An exposed β-strand edge offers a binder backbone hydrogen bonds, but water can make those too, so a partner must also suit the side chains around it. On this bacterial anti-sigma factor antagonist, the N-terminal strand lies beside a C-terminal helix, on a surface that mixes aliphatic and charged groups. The binder is a nanobody. All structures and binding effects described here are computed, and none has been measured.

Target sequence: MSSTVSVLQPSGILDSTKVESFRQQVEEALAAGADIVLVDLQDISFIDSSGLGALVVVLKKVRAVDRRMYICSVNDQVRMLFELTSMDQVFSVLADRAEFEAKVLNAAE

Starting nanobody: AVQLQASGGGFVQPGGSLRLSCAASGFTVRVYNIGWFRQAPGKEREFVSAIEGRDGSTYYADSVKGRFTISRDNSKNTVYLQMNSLRAEDTATYYCARFYLMQTPNGDQFIPRNVWGQGTQVTVSS

Modelled complex:
């Protein structure tokens, strides 16, 4: 049962200049014992193909250690990118932190 | 059924001490994060202290650091909160709960799960 959540909240544009730092933050969260990684995109205005690739890479890393990753607070650009690339079928996407708490953390045990 | 039962509250003078107990049934306290939370009338529930599952790391709200000590006795499946140097502002109903540690860029949050024990009243008379 998951007991530690690490929240990552990148800002601005998730592009090639931010990909390595973002991946490192996820790896550090997992090394520190996070059972769930929540990527909160509320401060993201745009994600390019490098940013999308980074999200896929970190999802694979999280799954490889039997942990869970959620994404929340996607804007219209990011939602369209996920749909066009079929990543909406791959990522677990929630509306915001409130929905994450309600549906993931407060689910009956 | 998973249950947590808090006990040990009472009336105490300022400067006094109390020890609260949180007895668990249906699960082993050693492997879970257990924390103390309190709620005064008209206020939101606030974090007091926590002990992490297997590594035993302890956490304290700034308002109670140096005065309160959390511990556990795995043989009794119980977590304790030793409260010393009690103040009027410590008056509240104290609850124990399992919790999620939510680490955010703005700091750590201790999110109680929906598995609550009964609260125990602590009243520090002025």
């Amino acid at each position: 049962m998951s007991s530690t959540v690490s929240v990552l909240q990148p800002s601005g544009i998730l592009d090639s200049t931010k990909v390595e730092s973002f991946r490192q933050q996820v790896e550090e969260a997992l090394a520190a014992g996070a059972d769930i990684v929540l990527v909160d995109l509320q401060d993201i205005s745009f994600i390019d193909s490098s940013g999308l690739g980074a999200l896929v890479v970190v999802l694979k890393k999280v799954r490889a250690v039997d942990r869970r990753m959620y994404i929340c607070s996607v804007n219209d650009q990011v939602r369209m990118l996920f749909e066009l690339t079929s990543m909406d079928q791959v990522f677990s996407v929630l509306a915001d932190r409130a929905e994450f708490e309600a549906k993931v953390l407060n689910a009956a045990e | 059924a998973v249950q947590l039962q808090a006990s040990g509250g009472g009336f105490v003078q300022p400067g006094g001490s109390l020890r609260l107990s949180c007895a668990a049934s249906g699960f082993t306290v050693r492997v879970y994060n257990i924390g103390w939370f309190r709620q005064a009338p008209g206020k939101e529930r606030e974090f007091v202290s926590a002990i992490e599952g297997r590594d035993g790391s302890t956490y304290y709200a700034d308002s109670v650091k140096g005065r309160f000590t959390i511990s556990r006795d795995n043989s009794k499946n119980t977590v304790y909160l030793q409260m010393n140097s009690l103040r009027a502002e410590d008056t509240a109903t104290y609850y124990c709960a399992r919790f999620y540690l939510m680490q955010t860029p703005n700091g750590d949050q201790f999110i109680p799960r929906n598995v609550w024990g009964q609260g125990t009243q602590v009243t520090v008379s002025s």

Residues are numbered sequentially along each chain, without an antibody numbering scheme. Each round modifies the template, the best design so far. At the start, the binder's CDR3 pairs with the target strand: Leu101 makes backbone hydrogen bonds with target Ser3 and Val5, and Gln103 does so with target Val5 and Val7.

Round 1 makes Y100W in CDR3, where the tyrosine rests against target Ser3 and Leu105. The substitution is predicted to be very harmful. No reliable pose emerges, so contacts cannot explain the loss.

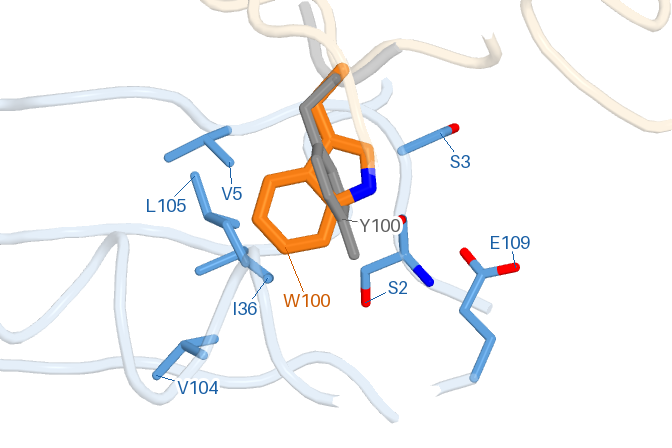
Y100W overlaid on the earlier pose near target Ser3 and Leu105, with the old side chain gray, the new one orange and target residues blue. Dashes in these pictures mark polar contacts in a single prediction; the text goes by what most predictions agree on, which may be fewer bonds.

Round 2 combines Q103M and T104Y. Besides pairing with the strand, binder Gln103 lies against target Thr4, while binder Thr104 meets target Val7. The pair comes out behind in the prediction. The variant cannot be placed with confidence, and neither substitution can be singled out.

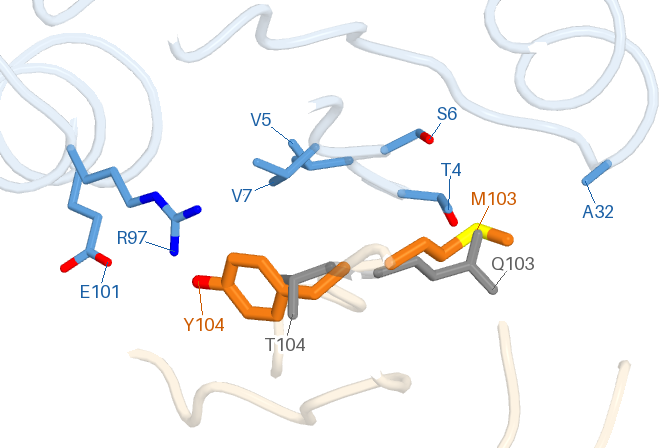
Q103M and T104Y beside target Thr4, Val5 and Val7.

Round 3 tries P112H at a CDR3 proline that only grazes target Asn106. The calculation strongly disfavors it and yields no dependable pose. Since proline restricts the backbone, its role may be to shape the loop.

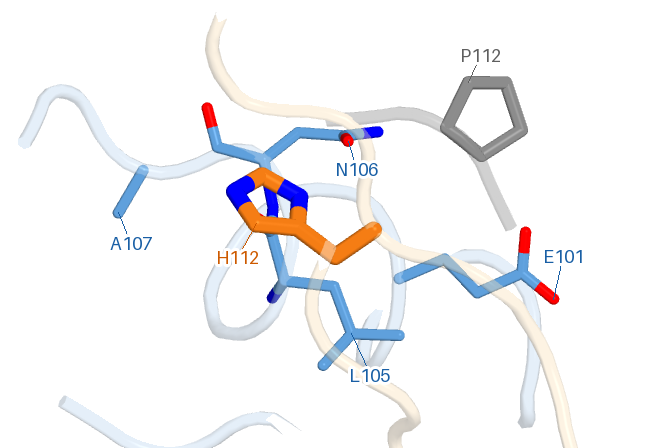
P112H overlaid on the earlier pose near target Leu105 and Asn106.

Round 4 makes V31S in CDR1, where the valine has no lasting target contact. This is predicted to be helpful, and the variant becomes the template. The serine brushes target Met1, and binder Asn33 gains a hydrogen bond to the backbone of target Ser3. A small polar residue may let CDR1 settle against the target's N-terminus.

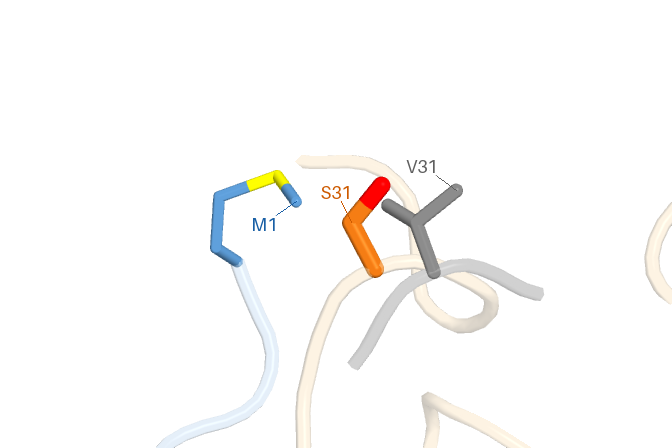
V31S beside target Met1.

Round 5 tests Q103R, at a glutamine whose contacts in this template are its backbone bonds to target Val5 and Val7. The substitution is predicted to be harmless but brings no gain, so the template stays. Arginine keeps those bonds, which need no particular side chain, and leans on target Thr4. Elsewhere, binder Arg98 loses a salt bridge to target Glu109.

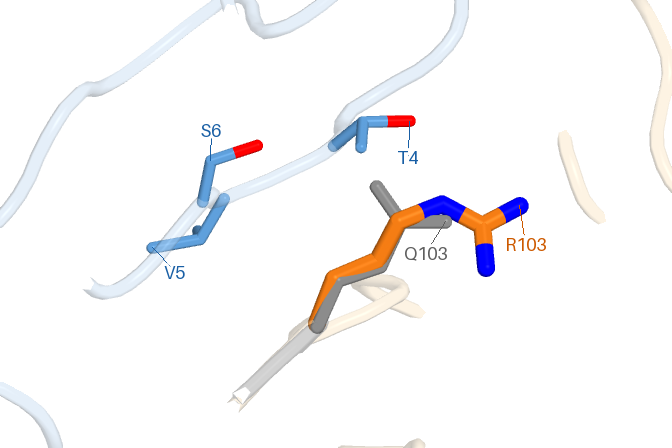
Q103R beside target Thr4, Val5 and Ser6.

Round 6 pairs Y100W with R113Q. The tyrosine contacts target Ser3 and Leu105, and the CDR3 arginine forms a salt bridge with target Glu109. Together the substitutions are predicted to stabilize the complex, and both are carried forward.

The tryptophan keeps the tyrosine's contacts, reaches target Val5 and Ile36, and hydrogen bonds to the backbone of target Leu105. The glutamine bonds to target Ser3. Binder Arg54 gains a bond to the backbone of target Ala32, while binder Tyr32 eases off target Met1. The larger indole plausibly covers the aliphatic patch better. Given round 1, however, its value seems to depend on context, perhaps binder Ser31, Gln113 or both.

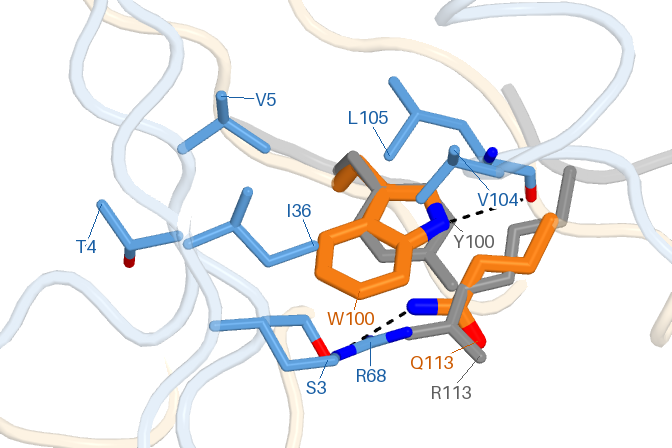
Y100W and R113Q with target Ser3, Val5, Ile36 and Leu105.

Round 7 introduces R54P in CDR2, replacing the arginine that bonds to the backbone of target Ala32. The variant falls behind in the prediction. Proline only skims target Ser2 and cannot donate a hydrogen bond, which may account for the loss.

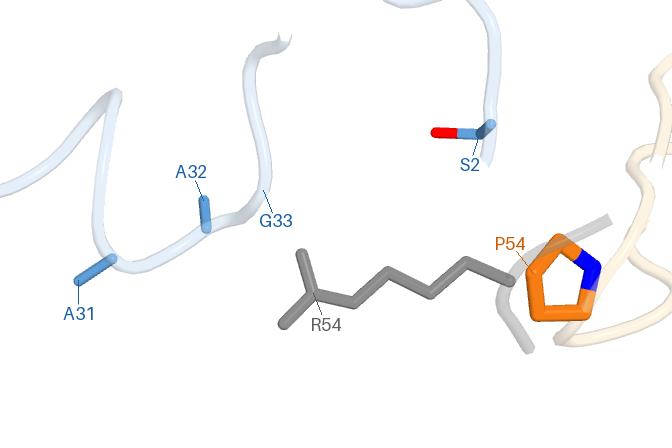
R54P near target Ser2, Ala32 and Gly33.

Round 8 makes S31M, where the serine lightly touches target Met1 and Ser2. It is predicted to be harmful. Methionine makes the same faint contacts, so they offer no explanation, though a long nonpolar chain may simply remain exposed here.

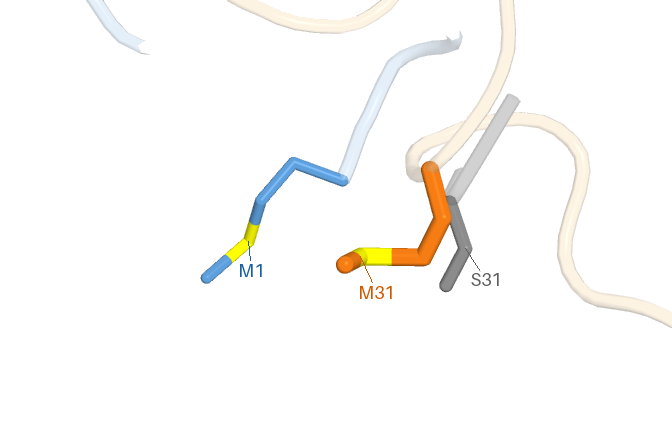
S31M beside target Met1.

Round 9 combines Y32F, R54S and I111M. The tyrosine grazes target Met1 and Ser3, the arginine bonds to target Ala32, and the CDR3 isoleucine rests on target Glu101. The set is strongly disfavored by the calculation. Phenylalanine sits against target Met1 and methionine keeps the isoleucine's contact, but serine finds no steady partner. The missing CDR2 bond may contribute, without clearly explaining so large a drop.

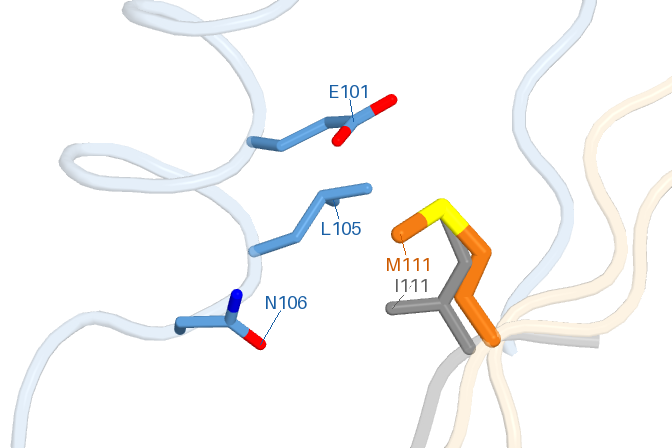
I111M near target Glu101, Leu105 and Asn106.

Round 10 tries M102W, at a CDR3 methionine lying across target Val5 and Val7. It is predicted to destabilize the complex markedly. Yet tryptophan keeps both contacts and adds target Leu38, Arg97, Phe100 and Leu105, while binder Gln103 gains a hydrogen bond to target Ser6. These gains do not explain the result; a rigid ring may fit between strand and helix only with strain.

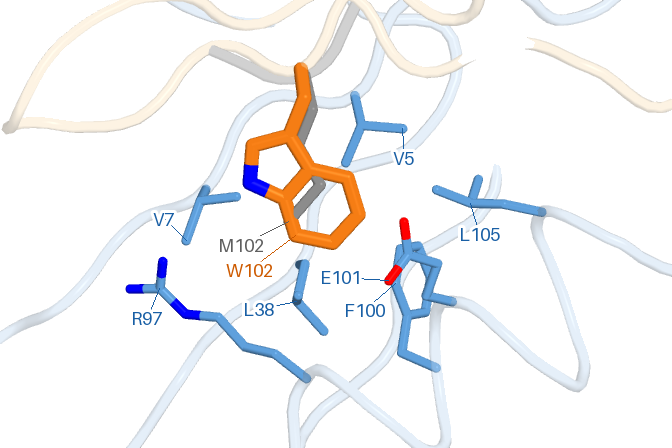
M102W among target Val5, Val7, Leu38 and Phe100.

Round 11 makes R54S, Q103H and P105G. The arginine bonds to target Ala32, the glutamine pairs with the strand and touches target Thr4, and the CDR3 proline covers target Val7. The variant comes out behind in the prediction. Histidine preserves the backbone pairing but leaves target Thr4, serine merely brushes target Ser2, and glycine makes no stable contact. Several small losses may be adding up.

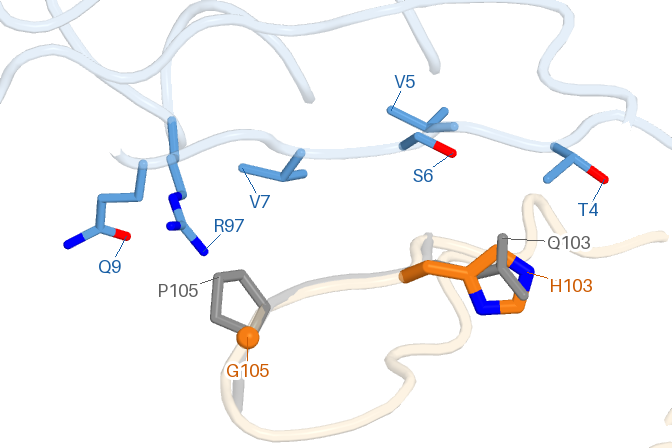
Q103H and P105G along target Thr4, Val5 and Val7.

Round 12 brings together S31V, Y32I and L101I. The two CDR1 residues lightly touch the target's N-terminus, and the leucine pairs with target Ser3 and Val5. The calculation disfavors the combination. The pairing survives and binder Trp100 adds target Thr4, but the valine only grazes target Met1 and binder Ile32 has no steady contact. Reversing round 4 is a plausible part of the cost.

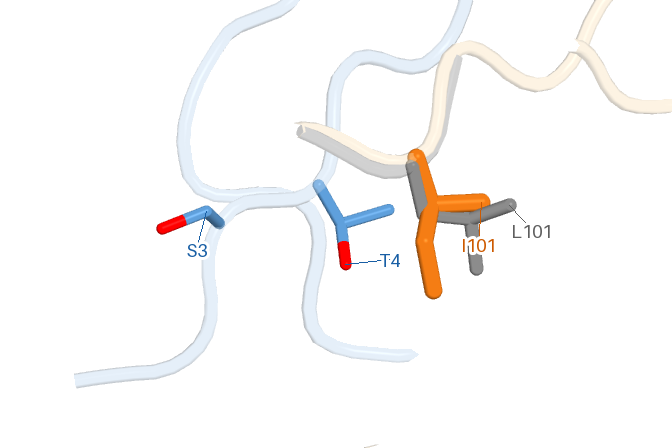
L101I beside target Ser3 and Thr4.

Round 13 applies S31I, Y32D and R54G to the same CDR1 pair and the arginine that bonds to target Ala32. These are predicted to be harmful together. Isoleucine and aspartate stay in faint contact with the target's N-terminus, glycine has no steady partner, and binder Trp100 again picks up target Thr4. Bulk at binder position 31 and the lost CDR2 bond are both possible causes.

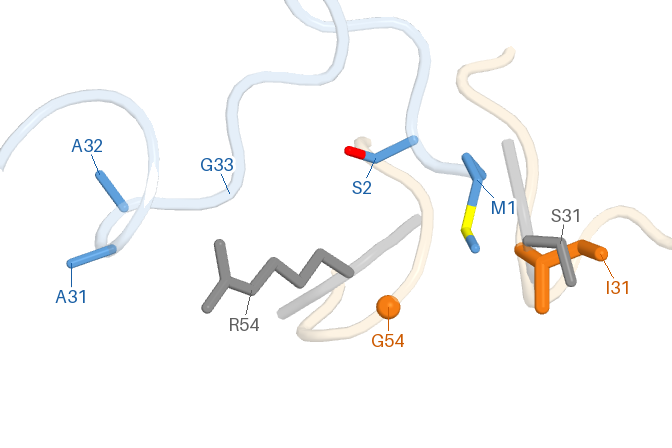
R54G and S31I near target Met1, Ser2 and Ala32.

Round 14 makes L101H, M102F and T104Y. The leucine pairs with the strand, the methionine touches target Val5 and Val7, and the threonine also meets Val7. The set is predicted to destabilize the complex. Histidine keeps the pairing, phenylalanine contacts target Val5, Arg97, Phe100 and Leu105, and tyrosine contacts target Val7, Gln9 and Arg97, hydrogen bonding to the last. However, binder Trp100 loses target Val5, Ile36 and its bond to Leu105, which suggests that the new rings displace it.

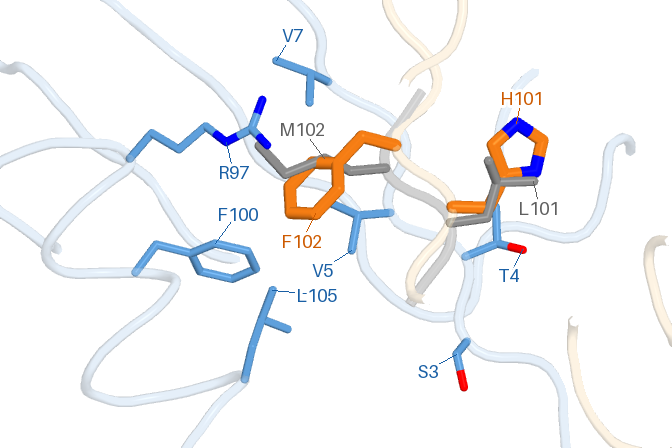
M102F and L101H with target Ser3, Val5, Phe100 and Leu105.

Round 15 pairs R54S with P105G, replacing the residues that bond to target Ala32 and cover target Val7. The prediction puts this variant behind. Neither new residue holds a target contact, and glycine may also loosen CDR3. These two substitutions thus carry a cost even without the histidine of round 11.

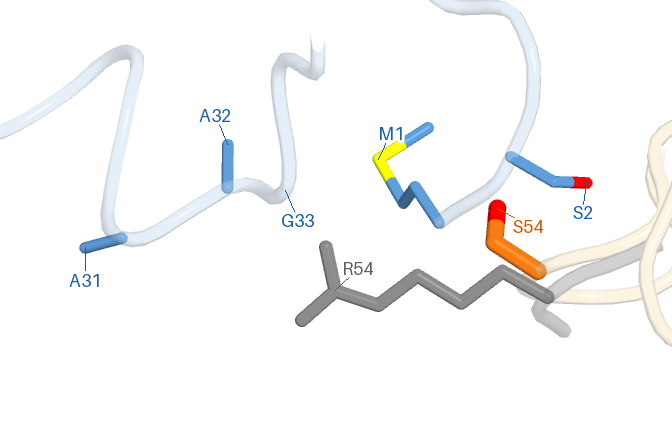
R54S near target Ser2, Ala32 and Gly33.

Round 16 combines F99T and Q103R in CDR3. The phenylalanine hardly reaches target Ser3, while the glutamine pairs with the strand and rests on target Thr4. The variant is favored by the calculation and becomes the template. Threonine remains a marginal contact, and arginine keeps only the backbone bonds, so the interface shows no clear cause. Q103R alone is neutral in round 5, which hints at F99T, although that template differs.

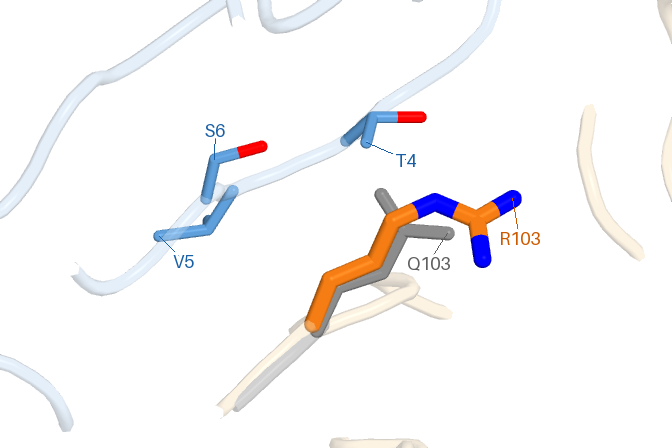
Q103R alongside target Thr4, Val5 and Ser6.

Round 17 makes Q109Y, I111K and Q113R in CDR3. Binder Gln109 grazes target Glu101, binder Ile111 now rests on target Leu105, and binder Gln113 bonds to target Ser3. The set comes out ahead in the prediction and is kept.

The tyrosine stays peripheral. Lysine lies along target Leu105 and Glu101, forming a salt bridge with the latter, and binder Arg113 and Arg98 both bridge to target Glu109. Binder Leu101 gains target Thr4, binder Met102 trades target Val7 for Leu105, and binder Arg54 releases target Ala32. Charge pairing probably drives the gain, though no substitution is isolated. Evidently binder Trp100 can coexist with Arg113.

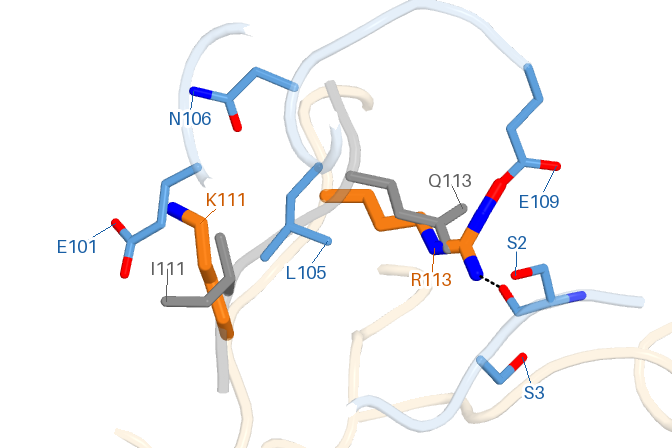
I111K and Q113R with target Glu101, Leu105 and Glu109.

The round 17 design is the best overall and is predicted to be far ahead of the start. It carries V31S, F99T, Y100W, Q103R, Q109Y and I111K, and its interface is modelled with confidence.

Final nanobody: AVQLQASGGGFVQPGGSLRLSCAASGFTVRSYNIGWFRQAPGKEREFVSAIEGRDGSTYYADSVKGRFTISRDNSKNTVYLQMNSLRAEDTATYYCARTWLMRTPNGDYFKPRNVWGQGTQVTVSS

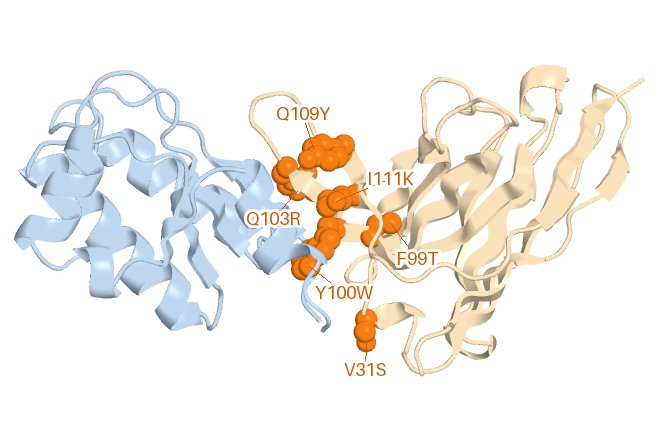
The whole final complex, with the target pale blue, the binder pale orange and side chains that differ from the start as orange spheres.

For this target, the predictions favor a CDR3 whose backbone at positions 101 and 103 pairs with target Ser3, Val5 and Val7, with either glutamine or arginine tolerated at 103. Around that pairing they favor tryptophan at binder position 100, in a suitable context, over target Val5, Ile36 and Leu105, together with a flexible methionine at 102 and binder Thr104 and Pro105 against target Val7. Positive side chains at binder positions 98, 111 and 113 complement target Glu101 and Glu109. At the rim, they favor a small serine at binder position 31 and arginine at 54, which in the final model bonds to the backbone of target Gly33 and forms a salt bridge with target Asp35. They disfavor replacing binder Arg54 or Pro112, placing nonpolar side chains at 31, and crowding position 102 with aromatic rings, even when those rings touch more of the target.